Q: Which surface of the target does this nanobody cover? The target is a DUF4920 domain-containing protein from Bacteroidota, and both chains are numbered sequentially.
Target sequence: MKLYKVFCITLGISWLFLASACQQPINENKENTGKAMQTEHAALPPTGNFGAVIQADGSTDINSLSSAFVSENPVAVKVYGAVADVCQHSGCWLTLKQENGEDIMVNMKDESFSVPKDASGKKAWVEGIATREKLTVDVLKHMAADEGKSQEEIDAITLDSWKYTIEAVGVIIQ
Starting nanobody: QVQLVESGGGLVQVGGSLRLSCVVSGSISRFIEMGWYRQAPGKRREMVADISKKGSTFYAGSVKGRFTISRDNAKKTSYLQMNNVKPEDTGVYYCRLVSLFMYWGQGTQVTVSS

Computed backbone of the complex, before any changes:
Amino acid sequence: MKLYKVFCITLGISWLFLASACQQPINENKENTGKAMQTEHAALPPTGNFGAVIQADGSTDINSLSSAFVSENPVAVKVYGAVADVCQHSGCWLTLKQENGEDIMVNMKDESFSVPKDASGKKAWVEGIATREKLTVDVLKHMAADEGKSQEEIDAITLDSWKYTIEAVGVIIQ
Amino acid sequence: QVQLVESGGGLVQVGGSLRLSCVVSGSISRFIEMGWYRQAPGKRREMVADISKKGSTFYAGSVKGRFTISRDNAKKTSYLQMNNVKPEDTGVYYCRLVSLFMYWGQGTQVTVSS
Repeated sequence: MKLYKVFCITLGISWLFLASACQQPINENKENTGKAMQTEHAALPPTGNFGAVIQADGSTDINSLSSAFVSENPVAVKVYGAVADVCQHSGCWLTLKQENGEDIMVNMKDESFSVPKDASGKKAWVEGIATREKLTVDVLKHMAADEGKSQEEIDAITLDSWKYTIEAVGVIIQ
Repeated sequence: QVQLVESGGGLVQVGGSLRLSCVVSGSISRFIEMGWYRQAPGKRREMVADISKKGSTFYAGSVKGRFTISRDNAKKTSYLQMNNVKPEDTGVYYCRLVSLFMYWGQGTQVTVSS
């Protein structure tokens, strides 16, 4: 039994090295203090639900956002689209790409949650409150003049336009 | 209406320096951050530098150590100090304000010549 005990201890040690390979995640989980720092450093998964839990069903394409403003501004919305940009400081805002307009600003309500900083190019679902601001013909003409547009281009501006923002309570990134 | 006006663009020699300014006019209900973006012909607009309301800064890797973003809150102005400029820094530079809405300036041309 001495040789067996020594052999078991040696095999146990080698086996513990194999189990230590399995425990290497646990040794990384010696994480005690480092776990806290590592968790803070790696704060968010690349996909999932952020903020309030929302469902993707019943959402509308971001390109149809104007249709939500039938009788109210601001208005509750649930929309989806492609993420163009994300805040690199804290992930407290993102933009959704439009086909025929400026990207739409999405703020995380009160900076109460963040989205992954690497979300650009991914699909997002956003639930929250949308607001629009009218850009009148006079404002648009003034902006065009400041941009150095020709008088012909300025005179062609005959319709009001809209600028949109969303204050999100929940976001899904896929 | 909130408006952003860039200035200070122009021709600069390789290795030279240039300072861009962006003045914000109008009432800002919510200040989150200001930034500078650039667009070369045929390319997408890309981030160059950002500064938060607390003064925290973030830079694109291509300009880190050469460019410095700053603010003067009293003048409602953001600055981009461009040092040791390179040909790839050529483009139209846009100021951006993140507020309740996102606002863009009209852009100012920077051309780096050899």

A: The site is a strand surface edged by loops and a helix. The target's strands supply Asp85, Trp93, Thr95, Met105, Asn107, Glu133, Lys163, Tyr164, Thr165 and Glu167. Its loops add Gln88, His89 and Glu111, and its helix adds Val139, Met143 and Glu147. That mixes greasy patches with many charges, mostly acidic. Everything here, structures and binding effects alike, is computed, and nothing has been measured. The starting nanobody is the first parent sequence, and the model cannot place it on the target with confidence.

Q: Start with S52K + Y103R, which puts a positive charge in CDR2 and another in CDR3 in place of an aromatic ring. Does predicted binding go down?

A: Yes, it is predicted to go down, and the parent sequence stays. Neither version has a reliable placement, so contacts cannot explain the drop. Lysine is longer than serine and charged, while arginine gives up tyrosine's ring. The pair cannot show which mutation costs more.

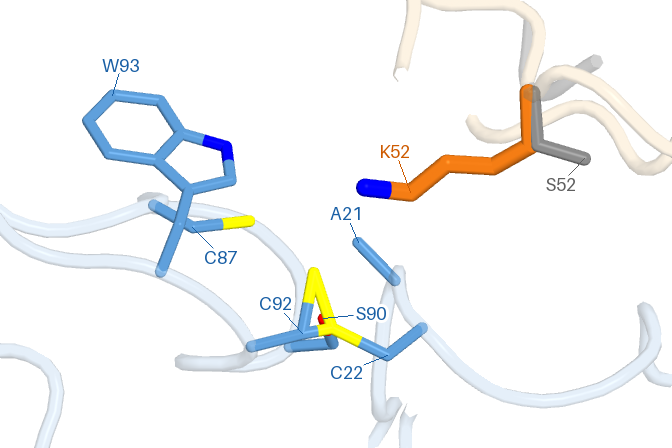
Close-up of S52K with the old side chain gray, the new one orange and target residues blue, including Cys87, Ser90 and Trp93; the old binder is laid onto the new pose. In every panel, a dashed line is a polar contact in that particular model; a bond that most other predictions lack is treated as absent in the text.

Q: Now Y103L alone, in CDR3. What is its impact on binding strength?

A: Predicted binding strength decreases, so the parent sequence is unchanged. Leucine is greasy but has neither the aromatic ring nor the hydroxyl of tyrosine. Losing those features may be the cost, though with no dependable pose this is only an inference.

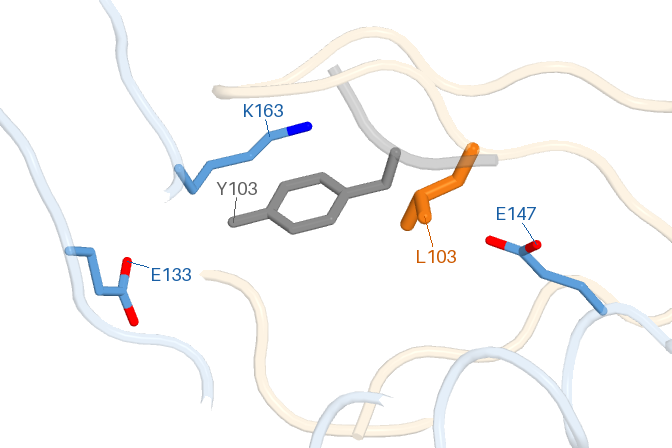
Close-up of Y103L, with target residues Glu133, Glu147 and Lys163.

Q: F101Q swaps a CDR3 phenylalanine for a polar, uncharged side chain. Can it be regarded as beneficial for engaging the target?

A: No, the prediction calls it detrimental, and Phe101 is kept. Glutamine can form hydrogen bonds but has no aromatic, water-avoiding surface. That loss is a plausible reason, although no trusted contacts exist to confirm it.

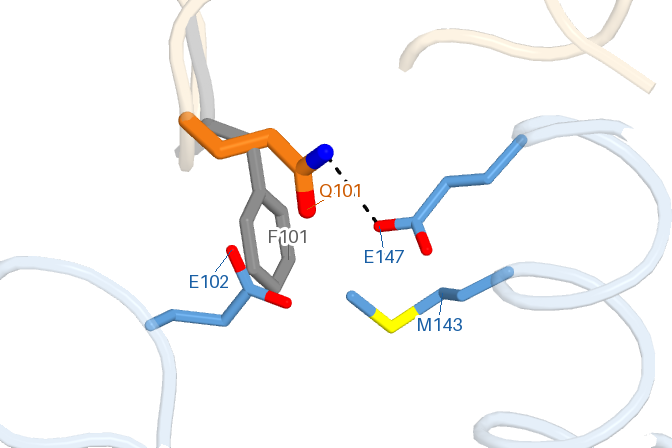
Close-up of F101Q, with target residues Glu102, Met143 and Glu147 and the old binder laid onto the new pose.

Q: V98T + F101Y adds a hydroxyl at each of two CDR3 positions while nearly preserving size. Is this variant affinity-enhancing, affinity-reducing or neutral?

A: Affinity-reducing, by prediction, so neither mutation is carried forward. Both make a greasy side chain more polar, which may be unfavorable here. Since they were changed together, the loss cannot be assigned to either one, and the uncertain placement does not help.

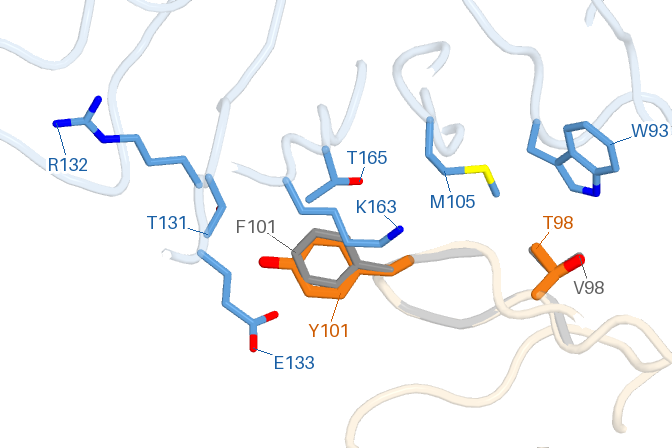
Close-up of V98T and F101Y, with target residues including Trp93, Met105, Glu133 and Lys163 and the old binder laid onto the new pose.

Q: F101W keeps an aromatic side chain but makes it bulkier. Does binding rise?

A: No, it is predicted to fall, and the parent sequence remains in place. Aromaticity alone is evidently not enough in this background. Tryptophan's extra size may be hard to accommodate, but the model gives no confident contacts that would show a clash.

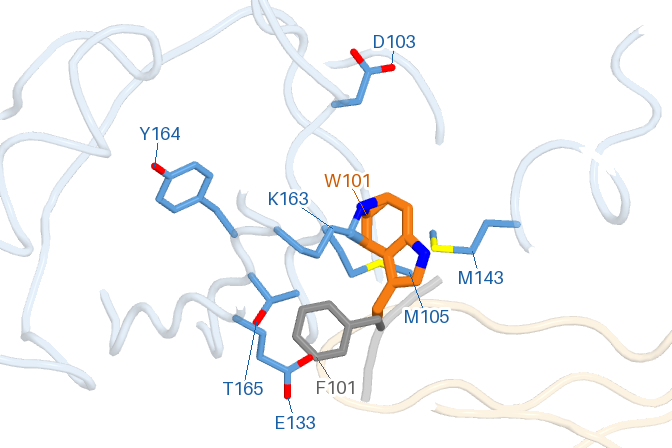
Close-up of F101W, with target residues including Met105, Glu133, Lys163 and Tyr164.

Q: S56P + S99M changes a small polar residue in CDR2 and another in CDR3. After both, is binding expected to go down?

A: Yes, the model expects it to go down, so both serines stay. Proline restricts the backbone, and methionine is larger and greasier than serine. Either could disturb its loop, and the paired test does not separate them. Contacts offer no explanation.

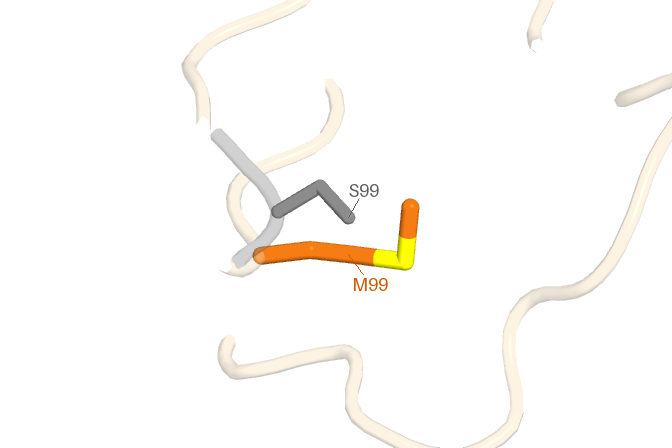
Close-up of S99M, with no target residue near enough to be drawn.

Q: Y103R now appears by itself. What does it do to binding strength?

A: Predicted binding strength decreases, and Tyr103 is retained. The arginine is therefore unfavorable without any help from S52K, so it could account for some or all of the earlier pair's loss. Like leucine, it lacks tyrosine's aromatic ring, a shared feature that may matter.

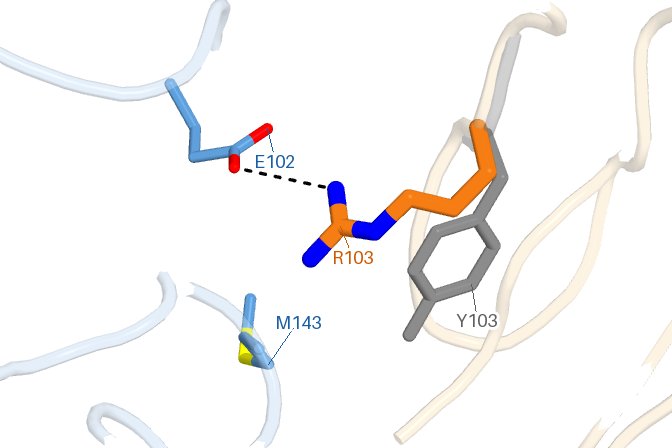
Close-up of Y103R, with target residues Glu102 and Met143 and the old binder laid onto the new pose.

Q: F101V keeps the CDR3 side chain greasy but makes it much smaller. Is that beneficial?

A: No, it is predicted to be detrimental, and the parent sequence does not change. Valine avoids water as phenylalanine does, but offers far less surface and no ring. Reduced reach is a reasonable inference, not something the uncertain pose demonstrates.

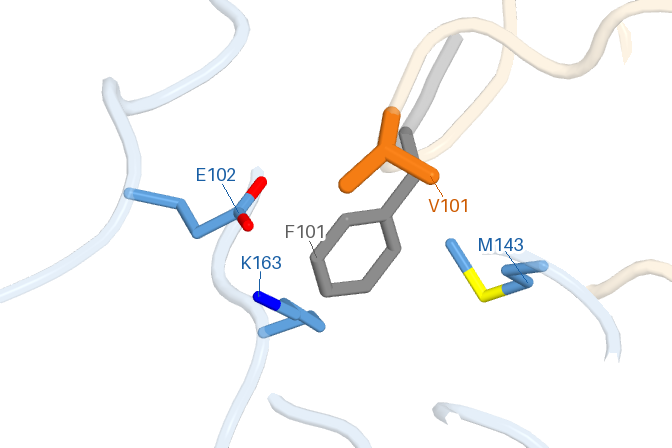
Close-up of F101V, with target residues Glu102, Met143 and Lys163 and the old binder laid onto the new pose.

Q: S99L replaces the small CDR3 serine with a branched greasy residue. How should this variant be classified?

A: Affinity-reducing, according to the model, so Ser99 remains. Leucine adds bulk and removes the hydroxyl. One or both changes may be poorly tolerated, but there is no reliable contact to say what the larger side chain meets.

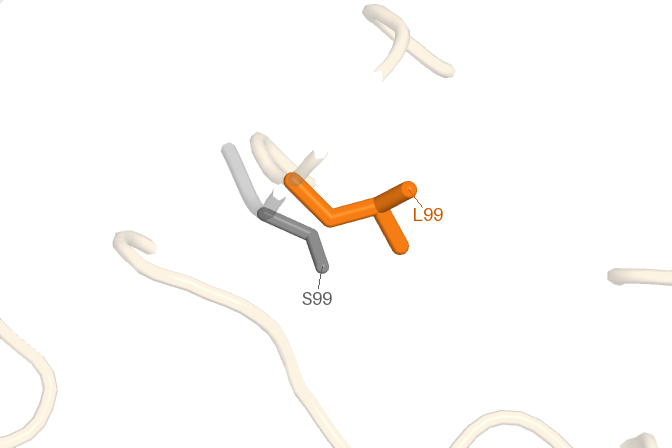
Close-up of S99L, with no target residue near enough to be drawn.

Q: S52R + S56A works entirely within CDR2, adding a long positive side chain and removing a hydroxyl. Does binding rise?

A: No, the prediction has it falling, and the parent sequence holds. Arginine brings length and charge to position 52, while alanine removes polarity at position 56. Their effects are not isolated, and without a firm placement the cause stays open.

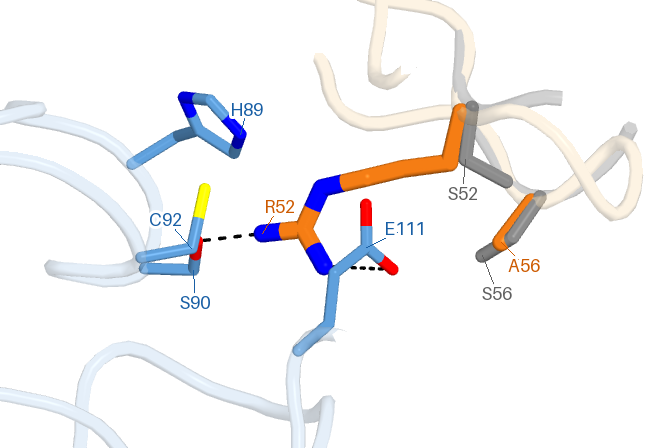
Close-up of S52R and S56A, with target residues His89, Ser90, Cys92 and Glu111 and the old binder laid onto the new pose.

Q: F101T puts a small, polar side chain at the CDR3 phenylalanine. Is binding going down?

A: Yes, predicted binding goes down, and Phe101 is kept again. Threonine loses both the ring and much of the bulk. That fits the losses with valine and glutamine, which also lack a ring, although the contacts themselves remain unresolved.

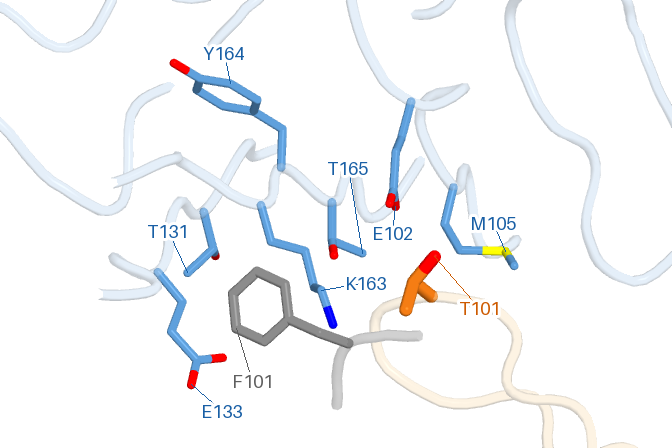
Close-up of F101T, with target residues including Met105, Glu133, Lys163 and Tyr164.

Q: V98G + S99T alters two neighbors in CDR3. What is the impact on binding strength?

A: The model predicts a decrease, so neither mutation is kept. Glycine strips away valine's side chain and makes the backbone more flexible, while threonine adds some bulk beside it. Either could contribute, and this pair cannot divide the blame.

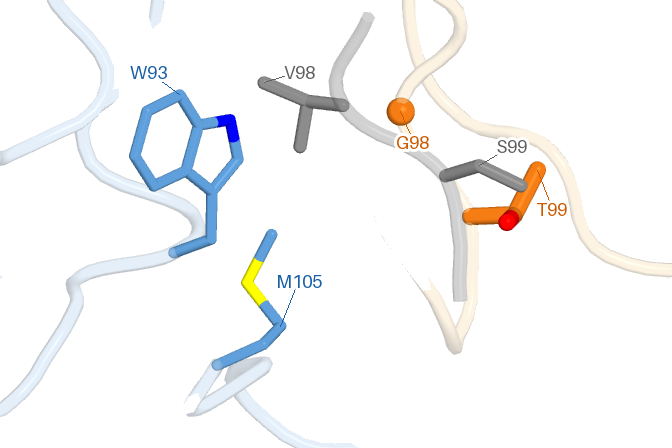
Close-up of V98G and S99T, with target residues Trp93 and Met105.

Q: S99R places a long, positively charged side chain in CDR3, facing a target rich in acids. Can it be regarded as beneficial?

A: No, it is predicted to be detrimental, and the parent sequence stands. A favorable overall charge match does not guarantee a useful local contact. The replacements tried at position 99 are all larger than serine, so size may be a shared problem, but no trusted pose shows why.

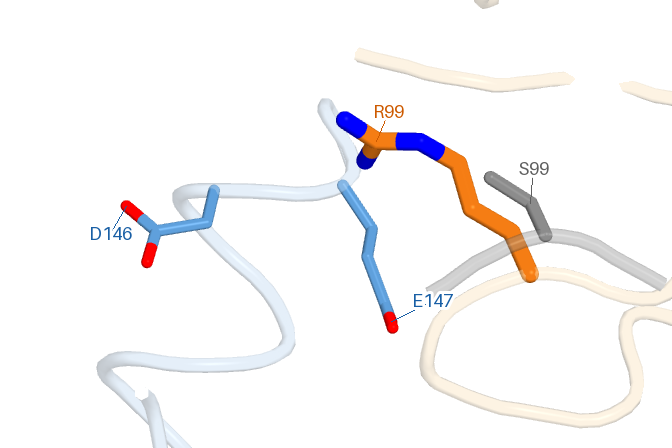
Close-up of S99R, with target residues Asp146 and Glu147 and the old binder laid onto the new pose.

Q: I28V + R30G trims one CDR1 side chain slightly and removes another, along with its positive charge. How is this variant classified?

A: It is predicted to be affinity-reducing, so Ile28 and Arg30 stay. Losing arginine's charge near an acidic surface is a plausible cost, while isoleucine to valine is a milder change. Still, the mutations came together and the contacts are not resolved.

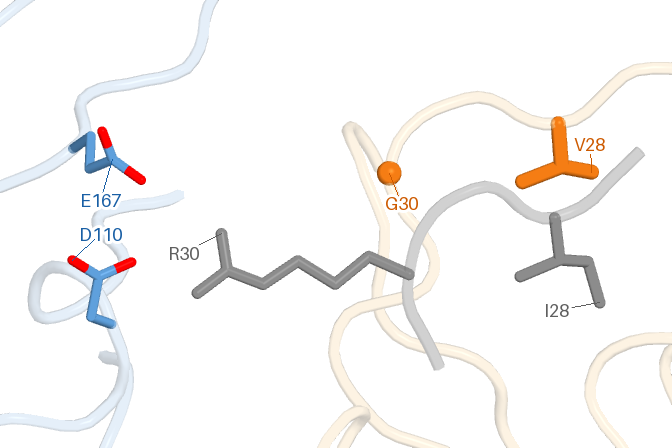
Close-up of I28V and R30G, with target residues Asp110 and Glu167.

Q: F101E introduces a negative charge at the CDR3 phenylalanine. Does binding rise?

A: No, it is predicted to fall, and the parent sequence is still the starting one. Glutamate loses the greasy ring and adds a charge that would be repelled by nearby acids. Which target residues it would meet is uncertain, so the reason remains tentative.

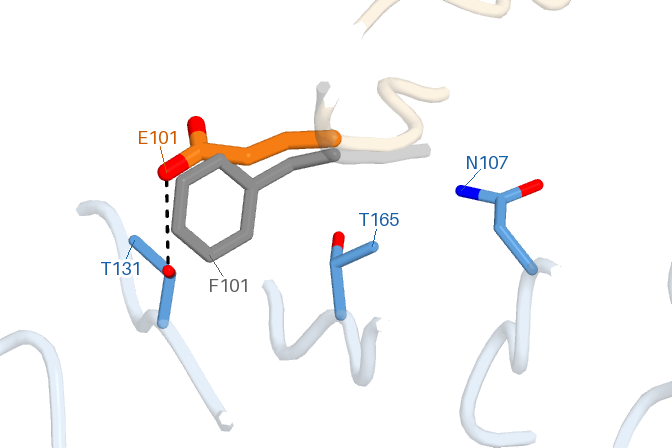
Close-up of F101E, with target residues Asn107, Thr131 and Thr165 and the old binder laid onto the new pose.

Q: I32K changes a greasy CDR1 residue into a long, positively charged one. Is binding going down?

A: No, it is predicted to go up, by a large margin, and I32K becomes part of the parent sequence. The model now places the nanobody confidently. Lys32 forms a hydrogen bond with the target's Asn107 and a salt bridge with its Glu111. Isoleucine's side chain can do neither, which probably explains much of the gain, though the old contacts are unknown.

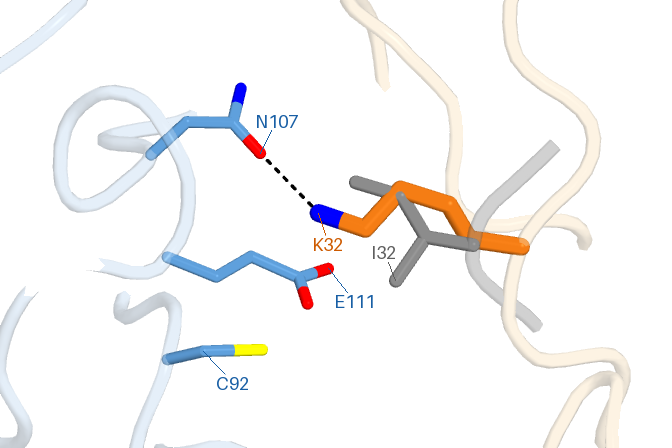
Close-up of I32K, with target residues Cys92, Asn107 and Glu111.

Q: On that new parent, T57K adds a positive charge in CDR2. What happens to binding strength?

A: Predicted binding strength is essentially unaffected, so T57K is not carried forward. Both Thr57 and Lys57 only graze the target's His89. Elsewhere, the binder's Tyr37 gains packing against the target's Asp85, without a clear overall benefit. The new charge finds no strong partner, which may be why little changes.

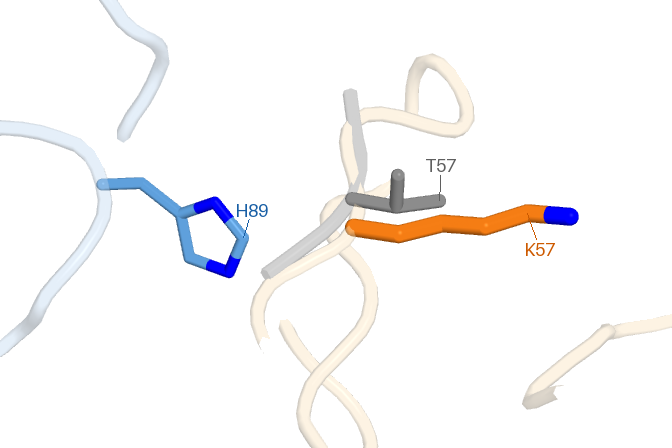
Close-up of T57K, with target residue His89.

Q: S52D + F101Y, also on the I32K parent, puts an acid in CDR2 and a hydroxyl on the CDR3 ring. Is the pair beneficial?

A: Yes, it is predicted to be beneficial, a plain improvement, and both mutations join the parent sequence. Position 52 packs against the target's His89 before and after. Tyr101 keeps Phe101's packing on Lys163, Tyr164 and Thr165 but loses that on Glu133.

Elsewhere, the binder's Gln3 gains a hydrogen bond to the backbone of the target's Met143, Lys32 adds packing on Met105, and Tyr37 gains a hydrogen bond to Asp85. The binder's Met47 loses its packing on Gln88. The added polar contacts may outweigh the losses, but the pair does not reveal which mutation matters more.

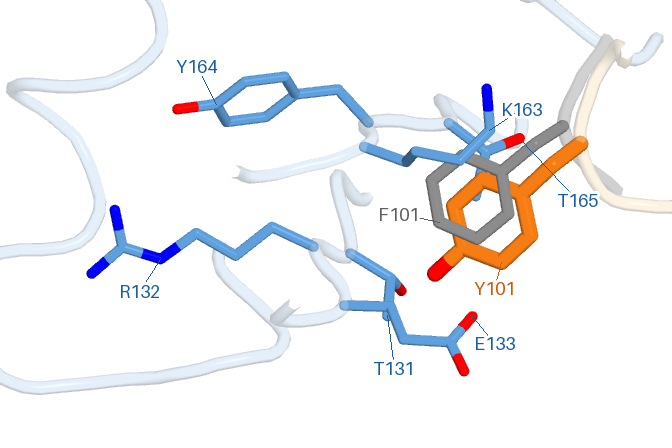
Close-up of F101Y, with target residues including Glu133, Lys163, Tyr164 and Thr165 and the old binder laid onto the new pose.

Q: Which design is best overall?

A: The last one, carrying I32K + S52D + F101Y, is predicted to bind far better than the starting nanobody, with a confidently modelled interface.
Final nanobody: QVQLVESGGGLVQVGGSLRLSCVVSGSISRFKEMGWYRQAPGKRREMVADIDKKGSTFYAGSVKGRFTISRDNAKKTSYLQMNNVKPEDTGVYYCRLVSLYMYWGQGTQVTVSS

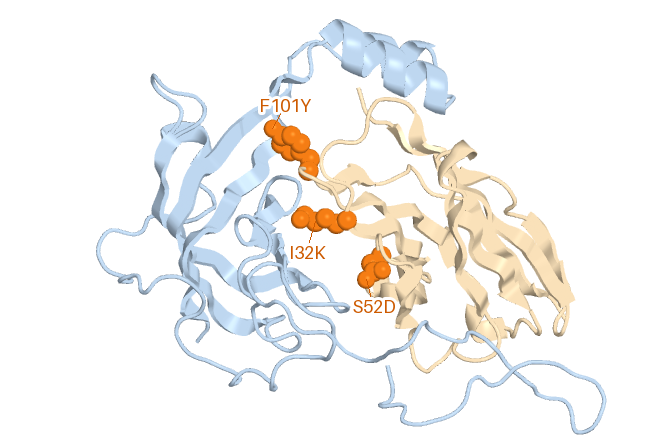
The whole final complex, with the target pale blue, the binder pale orange and the side chains that differ from the start shown as orange spheres.

Q: So what does this target want from a binder?

A: The predictions most clearly favor a positive side chain at CDR1 position 32, where lysine reaches the target's Asn107 and Glu111. Other modelled charge pairs join the binder's Arg30 to Glu167, Lys53 to Glu111 and Arg96 to Asp85. They are worth preserving, although only Arg30 was altered, and only alongside Ile28.

CDR3 needs a mostly greasy, aromatic surface. Val98 and Met102 pack against the target's Trp93 and Met105, while Tyr101 and Tyr103 pack on Lys163. At position 103, keep tyrosine, since leucine and arginine both fare worse. Position 101 favors a ring of moderate size: tryptophan and the non-aromatic replacements lose, while tyrosine loses alongside V98T in the original background but gains alongside S52D after I32K. Its own effect is therefore unsettled. Keep serine at position 99, where larger residues fare worse, some of them tested only in pairs.

In CDR2, aspartate at position 52 suits the final design next to His89, whereas lysine and arginine there appeared only in losing pairs. Position 57 offers little leverage. Above all, the predictions favor placing charge where a partner is within reach, and advise against adding bulk or charge to CDR3 merely because the target is acidic.